# Two Helices on a GGDEF Domain Protein: Side-Chain Swaps, Worked Through

The target is a GGDEF domain-containing protein from Roseateles. GGDEF domains are best known for making the signalling molecule cyclic di-GMP. The binder is a 69-residue minibinder built from two helices. Nothing here is measured: the structures are predicted, and the binding labels come from interface scores computed on them.

Target sequence: MQAELAALRAQTAAARAELAHVLADLAEAQRQLSGHHLHQLLEANEQLVVDAMRSRDMAESTALLVAELTRSSELDALTSLPNRLLLLDRFSQSLTQARRNDGRLALLFMDLDSFKQINDKHGHTVGDEVLRAVSRCLVGCVRQIDTVCRLGGDEFIVLLPEIADAANPGLVAQKLMDALSQIADAGGKPVRVAASIGIAVYPDDADNVEQLVDCADQAMYRSKRAGGGCYSFFALHQTGPEHG

Starting binder sequence: MSLSDKIDELADLLQQLPIALREERRIARSDDDDDRRRRTTRRVFRLELRIADLIERIRDDRRRRRRRR

Structure prediction before any mutation:
Amino acid sequence: MQAELAALRAQTAAARAELAHVLADLAEAQRQLSGHHLHQLLEANEQLVVDAMRSRDMAESTALLVAELTRSSELDALTSLPNRLLLLDRFSQSLTQARRNDGRLALLFMDLDSFKQINDKHGHTVGDEVLRAVSRCLVGCVRQIDTVCRLGGDEFIVLLPEIADAANPGLVAQKLMDALSQIADAGGKPVRVAASIGIAVYPDDADNVEQLVDCADQAMYRSKRAGGGCYSFFALHQTGPEHG
Amino acid sequence: MSLSDKIDELADLLQQLPIALREERRIARSDDDDDRRRRTTRRVFRLELRIADLIERIRDDRRRRRRRR
Repeated sequence: MQAELAALRAQTAAARAELAHVLADLAEAQRQLSGHHLHQLLEANEQLVVDAMRSRDMAESTALLVAELTRSSELDALTSLPNRLLLLDRFSQSLTQARRNDGRLALLFMDLDSFKQINDKHGHTVGDEVLRAVSRCLVGCVRQIDTVCRLGGDEFIVLLPEIADAANPGLVAQKLMDALSQIADAGGKPVRVAASIGIAVYPDDADNVEQLVDCADQAMYRSKRAGGGCYSFFALHQTGPEHG
Repeated sequence: MSLSDKIDELADLLQQLPIALREERRIARSDDDDDRRRRTTRRVFRLELRIADLIERIRDDRRRRRRRR
């Protein structure tokens, strides 16, 4: 009787200690996941994340993920544009709002034509100035509710969280290309800037973030194969110009 | 796809992402290969997109199940 009661108390104390340890680890992981976007997703789904990590014995992978996300900021160091994590957060929010309001949004995937040649000819310092000039140009072409993101290298994404109709993003794409064509100098060197743009429209082309990006990317690739300096819709809308 | 399958896929992607992020940072410090940097950034971005979508789908499944109960 006394020996059995003491054993039960010891088991209860051990279980409490393990629970307290787990709760402390979760609280610490949550504080370390302070990045705006992934923090919101992980916080909203914390038991799911914990269950997934435990089922795979992923303690090392969790620590690596936390370290990488803690290093992230919301802005690209070269251009001060939103980085891809901030873009993803704004994209998710905009998609939720568009679903609620039965609205449309658009995603433009952009790649600078011949950017490697600029770097090869003039060096990376001039290439960096081109990226800064492009960034200022793109921001000047859109509204404050829109997001311009540098994905990395010479790739950019523009999120139009609210559009009037499916053709409207084509007007924005043309405005961006016209503005880029006005860039004639970077770092004191003559340059010529053009871009290939792909456009995807919610809900017409897809209904989630991943698929919309895939659609815009495929459309951008078609613009590149057509010689660059132009834009293309994913859905092959037949009416606008697809050339710059 | 079942909830258990979605959780298994999420765990797999969460294992891949930090490795891919560290490789992206390492390659970004290299000045030699713009194509490799582009491919690596695209791979990481696709992992991030897939994770976000999968979390949303799992969350929606859990909301539907709570309403039925």

In the modelled starting pose, helix 1 of the binder lays I7, A11, Q15, L17 and P18 against the target's L48, M58, L64 and L65, while R22 pairs with the target's E68. On helix 2, F45 sits among the target's R84, L151, I157 and V213, and L49 lies beside L88, V209, E210 and V213. Binder residues R38, R42 and R46 face target acids, among them D154, E155, D214 and D217, and E48 pairs with the target's R84. Some neighbours are less comfortable: binder R25 lies near target R71, and binder D53 near target E210, like charge beside like.

Each variant below starts from the baseline, meaning the best design so far.

## R to F at 22, R to T at 25, L to N at 49

Problem: True or false: the variant with R to F at position 22, R to T at position 25 and L to N at position 49 would outperform the baseline in binding the target.

Solution: False; it is predicted to underperform by a wide margin, so the baseline stays. On helix 1, R22 pairs with the target's E68 and R25 crowds its R71. On helix 2, L49 packs on L88, V209, E210 and V213. The variant yields no trustworthy pose, so its new contacts are unknown. Polar N suits that mostly greasy patch poorly, a plausible cost, but the three swaps can't be separated.

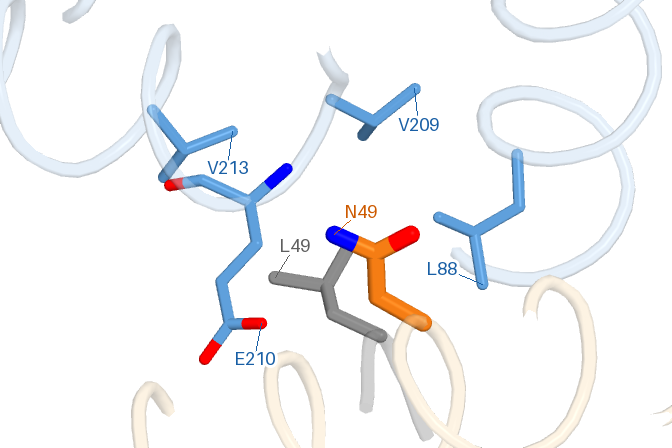
L to N at position 49, near target residues L88, V209, E210 and V213, with the old side chain in gray, the new one in orange and the target's residues in blue. The close-ups each come from a single predicted structure, whose polar contacts are dashed; the description keeps to bonds found in a majority of the models.

## P to L at 18, R to E at 46, R to E at 62

Problem: Is the variant with P to L at position 18, R to E at position 46 and R to E at position 62 a stronger binder than the baseline?

Solution: No, it is predicted to be weaker, and the baseline stays. L18, on helix 1, keeps the target's L65 but trades L64 for S61. On helix 2, R46 gives up salt bridges with D214 and D217, and R62 its packing on L48; neither E finds a steady contact. R22 also loses its bridge to E68. An acid at position 46 facing target acids is a likely problem.

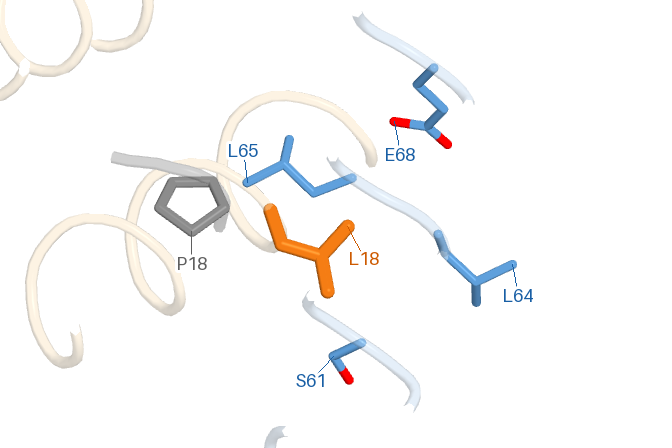
P to L at position 18, near target residues S61, L64, L65 and E68.

## R to M at 50, L to I at 54

Problem: Does combining R to M at position 50 with L to I at position 54 compromise binding relative to the baseline?

Solution: Yes, the prediction is that it compromises it; the baseline stays. Both positions are on helix 2. M50 packs on the target's E210, which R50 only grazes, while position 54 has no steady contact before or after. The pose shifts, and helix 1 loses P18's contact with L65 and R22's bridge to E68. R50's positive charge near acidic E210 may be worth more than M's extra packing.

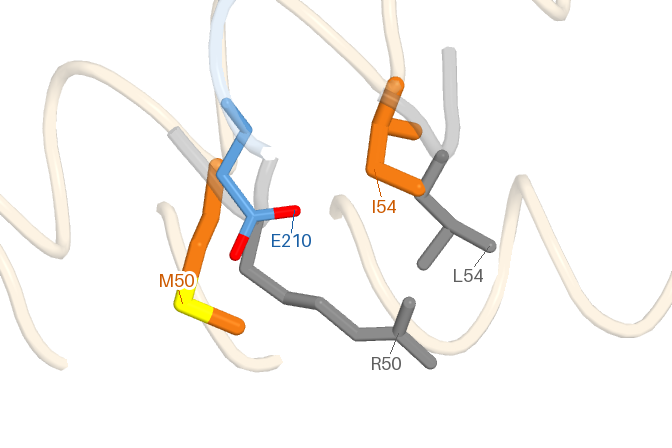
R to M at position 50 and L to I at position 54, near target residue E210.

## P to F at 18, R to I at 22, F to Y at 45

Problem: Kindly let me know what you would expect P to F at position 18, R to I at position 22 and F to Y at position 45 to do to the strength of binding, if anything.

Solution: Probably weaken it, and the predicted drop is large, so the baseline stays. P18 lies on the target's L64 and L65, R22 pairs with E68, and F45, on helix 2, is surrounded by R84, L151, I157 and V213. No reliable pose emerges for the variant. Y keeps the aromatic ring but adds a polar group, which may sit badly in that greasy pocket; the helix 1 swaps could matter too.

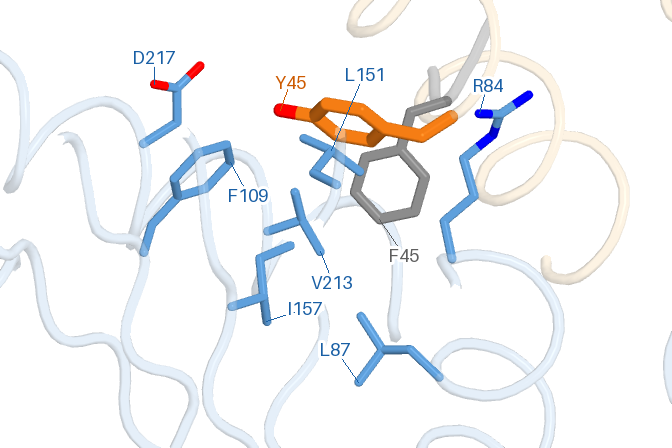
F to Y at position 45, laid onto the earlier design's pose, near target residues R84, L87, F109, L151, I157, V213 and D217.

## L to H at 10, R to A at 22, R to I at 62

Problem: In what direction, if any, would L to H at position 10, R to A at position 22 and R to I at position 62 move binding to the target?

Solution: No clear direction; binding is predicted to stay about where it is, and the baseline is kept. Position 10 has no steady contact either way. A22 drops the pairing with the target's E68, and I62 swaps packing on L48 for a graze of V50. The pose shifts: L14 gains S61 and D53 gains N208, while V44 loses R84. Gains and losses may roughly cancel.

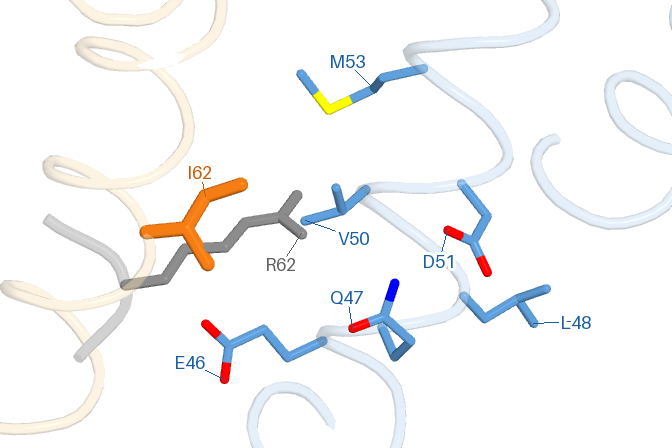
R to I at position 62, near target residues E46, Q47, L48, V50, D51 and M53.

## R to M at 50, A to L at 52, R to I at 62

Problem: Does the variant with R to M at position 50, A to L at position 52 and R to I at position 62 lose affinity for the target?

Solution: Yes, affinity is predicted to be lost, and the baseline stays. All three positions are on helix 2. R50 grazes the target's E210, A52 touches nothing steadily, and R62 packs on L48. The variant's own pose is too uncertain to read, so the contacts leave the cause open.

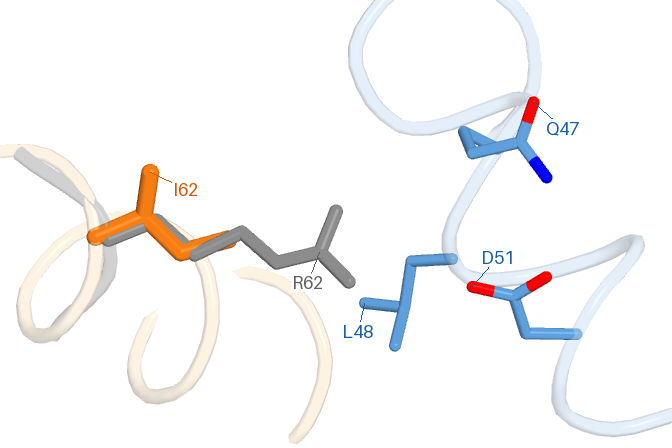
R to I at position 62, laid onto the earlier design's pose, near target residues Q47, L48 and D51.

## R to L at 42, 50 and 62

Problem: True or false: the variant with R to L at positions 42, 50 and 62 would outperform the baseline in binding the target.

Solution: False; it is predicted to fall far short, and the baseline stays. On helix 2, R42 packs on the target's F109 and forms salt bridges with E155 and D217. R50 grazes E210, and R62 packs on L48. The new pose can't be trusted, but L has no charge to pair with those acids, a likely loss at position 42.

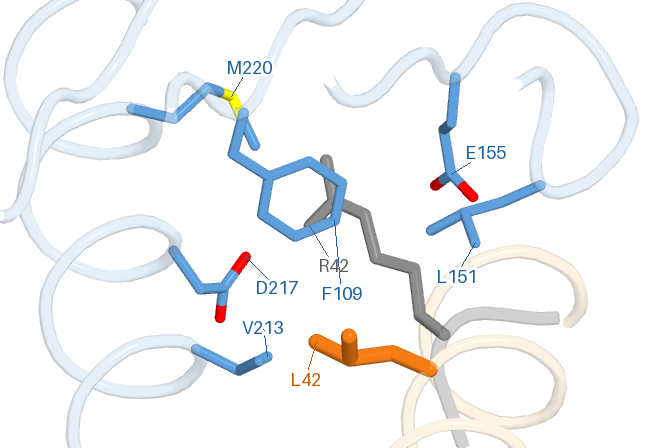
R to L at position 42, near target residues F109, L151, E155, V213, D217 and M220.

## L to K at 10, E to F at 56, R to I at 62

Problem: Is the variant with L to K at position 10, E to F at position 56 and R to I at position 62 a stronger binder than the baseline?

Solution: Yes, it is predicted to be stronger, and it becomes the new baseline. On helix 2, E56 touches nothing steadily, whereas F56 packs on the target's T96 and R99. D53 gains N208 as the pose shifts. There are losses: I62 leaves L48, P18 leaves L65 and R22 leaves E68. K10, like L10, has no steady contact. F56's broad, greasy ring probably helps, though the swaps came together.

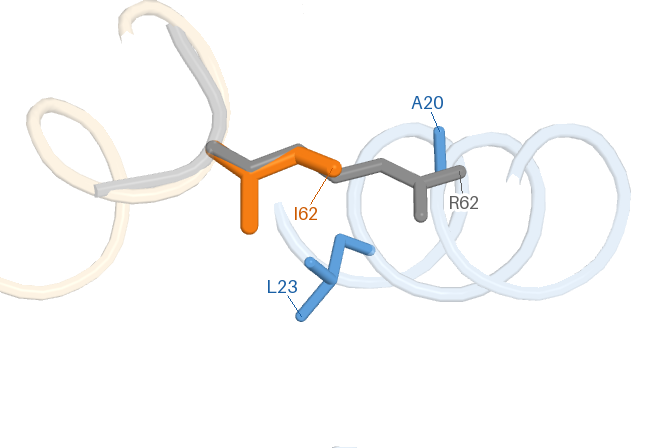
R to I at position 62, with the old binder laid onto the new pose, near target residues A20 and L23.

## K to L at 10, L to F at 14, F to D at 56

Problem: Does combining K to L at position 10, L to F at position 14 and F to D at position 56 compromise binding relative to the baseline?

Solution: Yes, it is predicted to compromise it, so the baseline stays. Helix 1 gains contact: F14 packs on the target's L19 and T62, and L10 grazes L19. On helix 2, D56 merely grazes R99, where F56 packs on both T96 and R99. The pose shifts as well. Losing the large ring at position 56 may outweigh the gains.

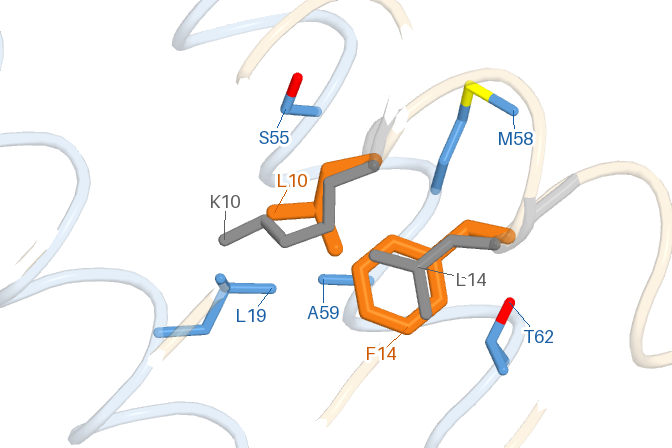
L to F at position 14 and K to L at position 10, with the old binder laid onto the new pose, near target residues L19, S55, M58, A59 and T62.

## S to N at 4, F to M at 45, R to K at 66

Problem: Kindly let me know what you would expect S to N at position 4, F to M at position 45 and R to K at position 66 to do to the strength of binding, if anything.

Solution: Probably weaken it, by a large predicted margin; the baseline stays. S4 has no steady contact, and R66, near the end of helix 2, grazes the target's V50. F45 does far more, packing on R84, L88, L151, I157 and V213. The variant's pose is unreliable. M is greasy but lacks a ring, which may be what this pocket misses.

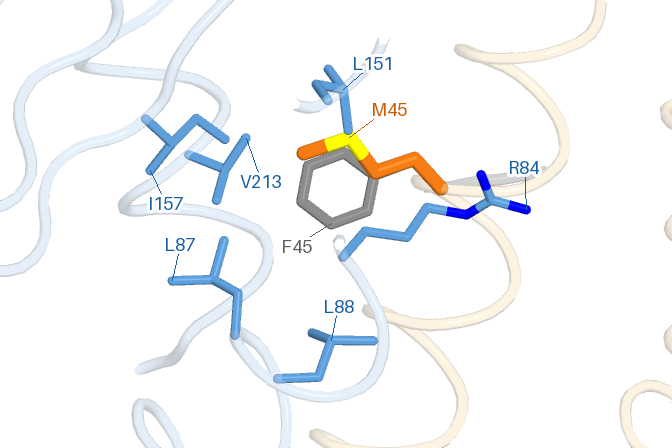
F to M at position 45, laid onto the earlier design's pose, near target residues R84, L87, L88, L151, I157 and V213.

## V to I at 44, R to G at 50, F to M at 56

Problem: In what direction, if any, would V to I at position 44, R to G at position 50 and F to M at position 56 move binding to the target?

Solution: Downward, and steeply, according to the prediction; the baseline stays. All three positions are on helix 2. V44 grazes the target's R84, R50 now packs on and salt-bridges E210, and F56 packs on T96 and R99. No firm pose replaces these. G has no side chain with which to hold E210, one likely loss among the three swaps.

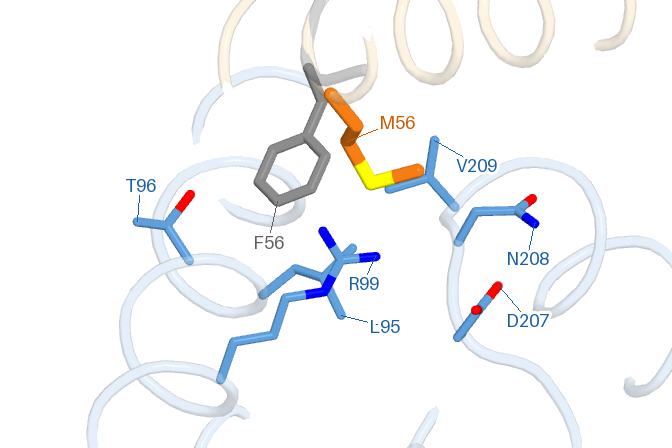
F to M at position 56, laid onto the earlier design's pose, near target residues L95, T96, R99, D207, N208 and V209.

## I to L at 7, R to I at 66

Problem: Does the variant with I to L at position 7 and R to I at position 66 lose affinity for the target?

Solution: Yes, affinity is predicted to be lost, and the baseline stays. On helix 1, position 7 has no steady contact before or after. On helix 2, I66 gives up R66's graze of the target's V50. The pose shifts, D53 moves out of its uneasy spot near E210, and R50 loses its salt bridge to that same E210. Losing this charge pair is a plausible cost.

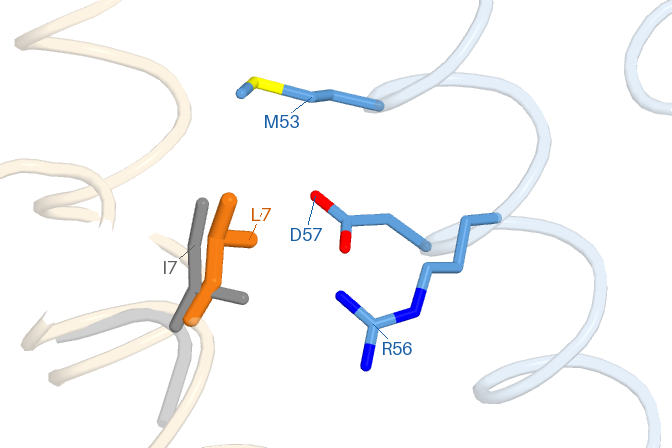
I to L at position 7, with the old binder laid onto the new pose, near target residues M53, R56 and D57.

## T to M at 41, E to Q at 48, R to N at 50

Problem: True or false: the variant with T to M at position 41, E to Q at position 48 and R to N at position 50 would outperform the baseline in binding the target.

Solution: False; it is predicted to underperform badly, and the baseline stays. On helix 2, T41 packs on the target's L151, E48 packs on R84 and L88 and salt-bridges R84, and R50 pairs with E210. The variant's pose is unclear. Q and N are both neutral, so neither can replace a salt bridge, which may explain much of the drop.

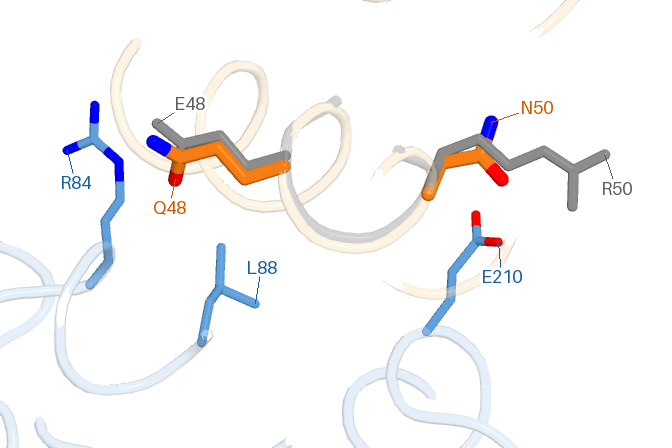
E to Q at position 48 and R to N at position 50, laid onto the earlier design's pose, near target residues R84, L88 and E210.

## L to W at 3, K to V at 10, F to D at 45

Problem: Is the variant with L to W at position 3, K to V at position 10 and F to D at position 45 a stronger binder than the baseline?

Solution: No, it is predicted to be much weaker, and the baseline stays. L3 and K10, on helix 1, have no steady contacts to lose. F45 fills the pocket lined by the target's R84, L88, L151, I157 and V213. The model offers no dependable pose for the variant. A small, charged D is a poor match for so greasy a pocket, the likeliest weakness here.

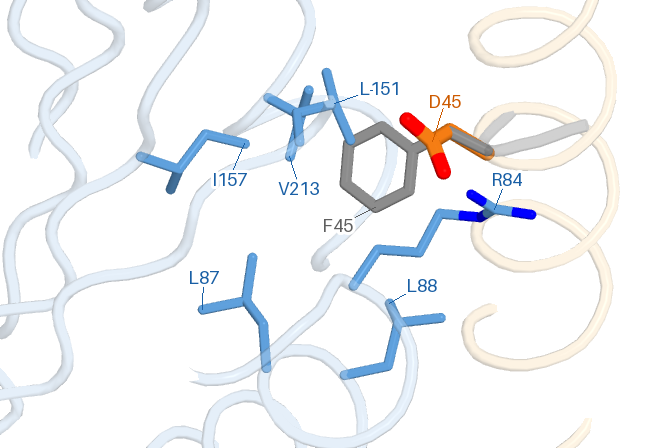
F to D at position 45, laid onto the earlier design's pose, near target residues R84, L87, L88, L151, I157 and V213.

## R to F at 38, R to F at 66

Problem: Does making R to F swaps at positions 38 and 66 compromise binding relative to the baseline?

Solution: Yes, it is predicted to compromise it severely, so the baseline stays. Both positions are on helix 2. F38 still packs on the target's E155, as R38 does, and F66 packs on E46 where R66 only grazes V50. The pose shifts. Contact alone evidently isn't enough; the lost positive charge beside acidic E155 may be the reason.

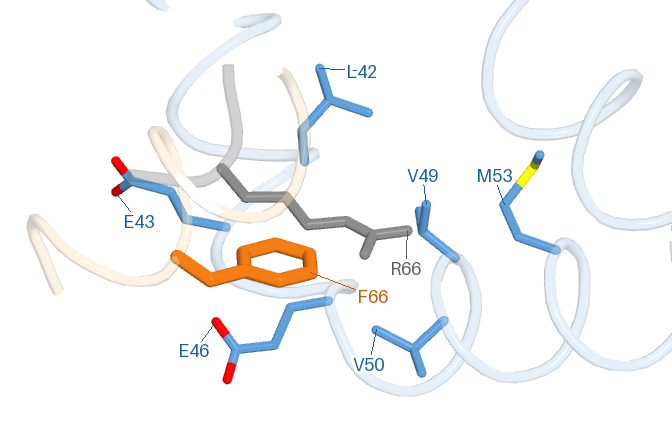
R to F at position 66, near target residues L42, E43, E46, V49, V50 and M53.

## A to L at 52, I to E at 55

Problem: Kindly let me know what you would expect A to L at position 52 and I to E at position 55 to do to the strength of binding, if anything.

Solution: Probably strengthen it; the variant is predicted to be better and becomes the new baseline. On helix 2, A52 grazes the target's S92 and V209, while L52 packs on both. Position 55 has no steady contact before or after. As the pose shifts, L49 gains F91, F56 gains S92, and D60 forms a salt bridge with R99. L52's larger greasy side chain probably contributes, though E55's share is unknown.

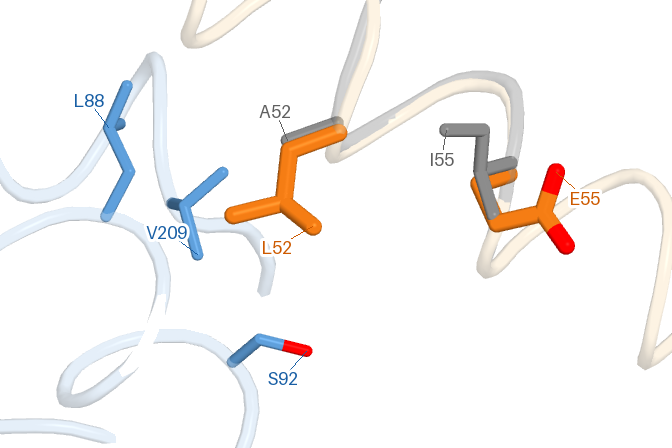
A to L at position 52 and I to E at position 55, with the old binder laid onto the new pose, near target residues L88, S92 and V209.

## I to L at 7, A to E at 11, R to E at 57

Problem: In what direction, if any, would I to L at position 7, A to E at position 11 and R to E at position 57 move binding to the target?

Solution: Upward, by prediction, and this variant becomes the new baseline. On helix 1, I7 and A11 have no steady contacts, whereas L7 packs on the target's M53 and E11 packs on T12 and salt-bridges R16. Position 57, on helix 2, stays without one. The pose shifts: D8 also pairs with R16, Q15 packs on R9 and P18 on L5. Acids meeting a basic R probably help, but no single swap is isolated.

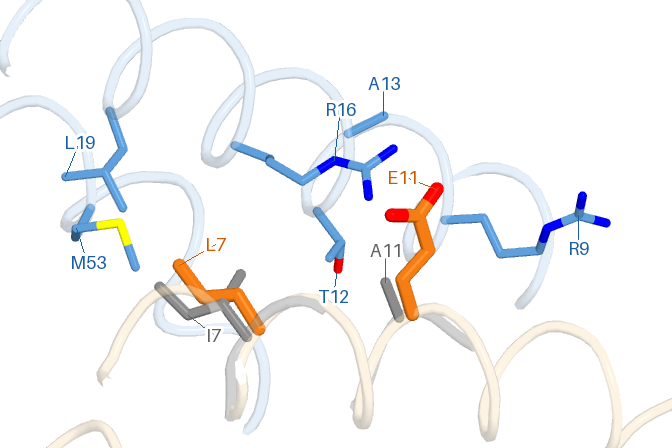
I to L at position 7 and A to E at position 11, with the old binder laid onto the new pose, near target residues R9, T12, A13, R16, L19 and M53.

## The best design

That variant is the overall best, predicted to bind far more strongly than the starting design.

Final binder sequence: MSLSDKLDEKEDLLQQLPIALREERRIARSDDDDDRRRRTTRRVFRLELRILDLEFEIRDDIRRRRRRR

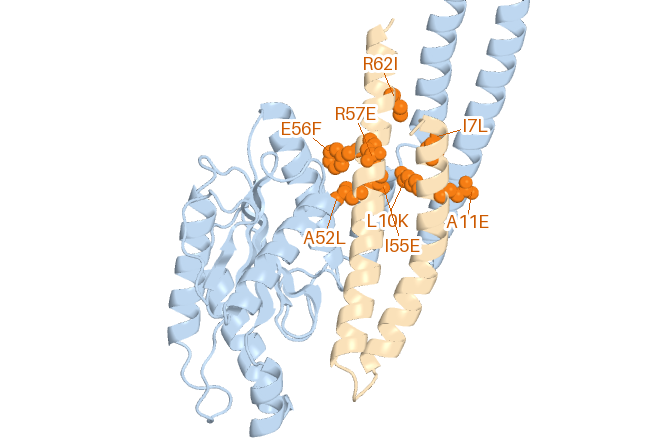
The whole final complex, with the target in pale blue, the binder in pale orange and the side chains that differ from the start as orange spheres.

## What this target wants from a binder

The predictions favor a greasy stripe along helix 2. F45 fills the pocket formed by the target's R84, L87, L151, I157 and V213; Y, M and D there all appear in much weaker variants. L49, L52 and F56 extend the stripe over F91, S92, L95, T96, R99, V209 and V213. Polar or small replacements look risky here, though each was tried alongside other swaps.

Around the stripe, charge should be matched. R38, R42 and R46 suit the target's acids D154, E155, E210, D214 and D217, so neutral or acidic side chains are best avoided there. E24 and E48 suit R84, and D60 suits R99. R50 also seems worth keeping: M, L, G and N all come with losses, although the final pose shows no steady contact for it.

On helix 1, the favored pattern is L7 on M53, D8 and E11 facing R16, L14 on L8, Q15 on R9 and P18 on L5. Position 7 depends on its surroundings, since L is present in both a weaker and a stronger variant.

Other positions call for caution. I62 reaches V50 and M53 in the final pose, yet I appears there in level, weaker and stronger variants. R66 is safest left alone, as K, I and F all accompany losses. R22's pairing with E68 looks dispensable, because binding holds level with A there. Above all, a new contact is not a gain by itself: several weaker variants add packing while giving up a charge pair or a well-filled pocket.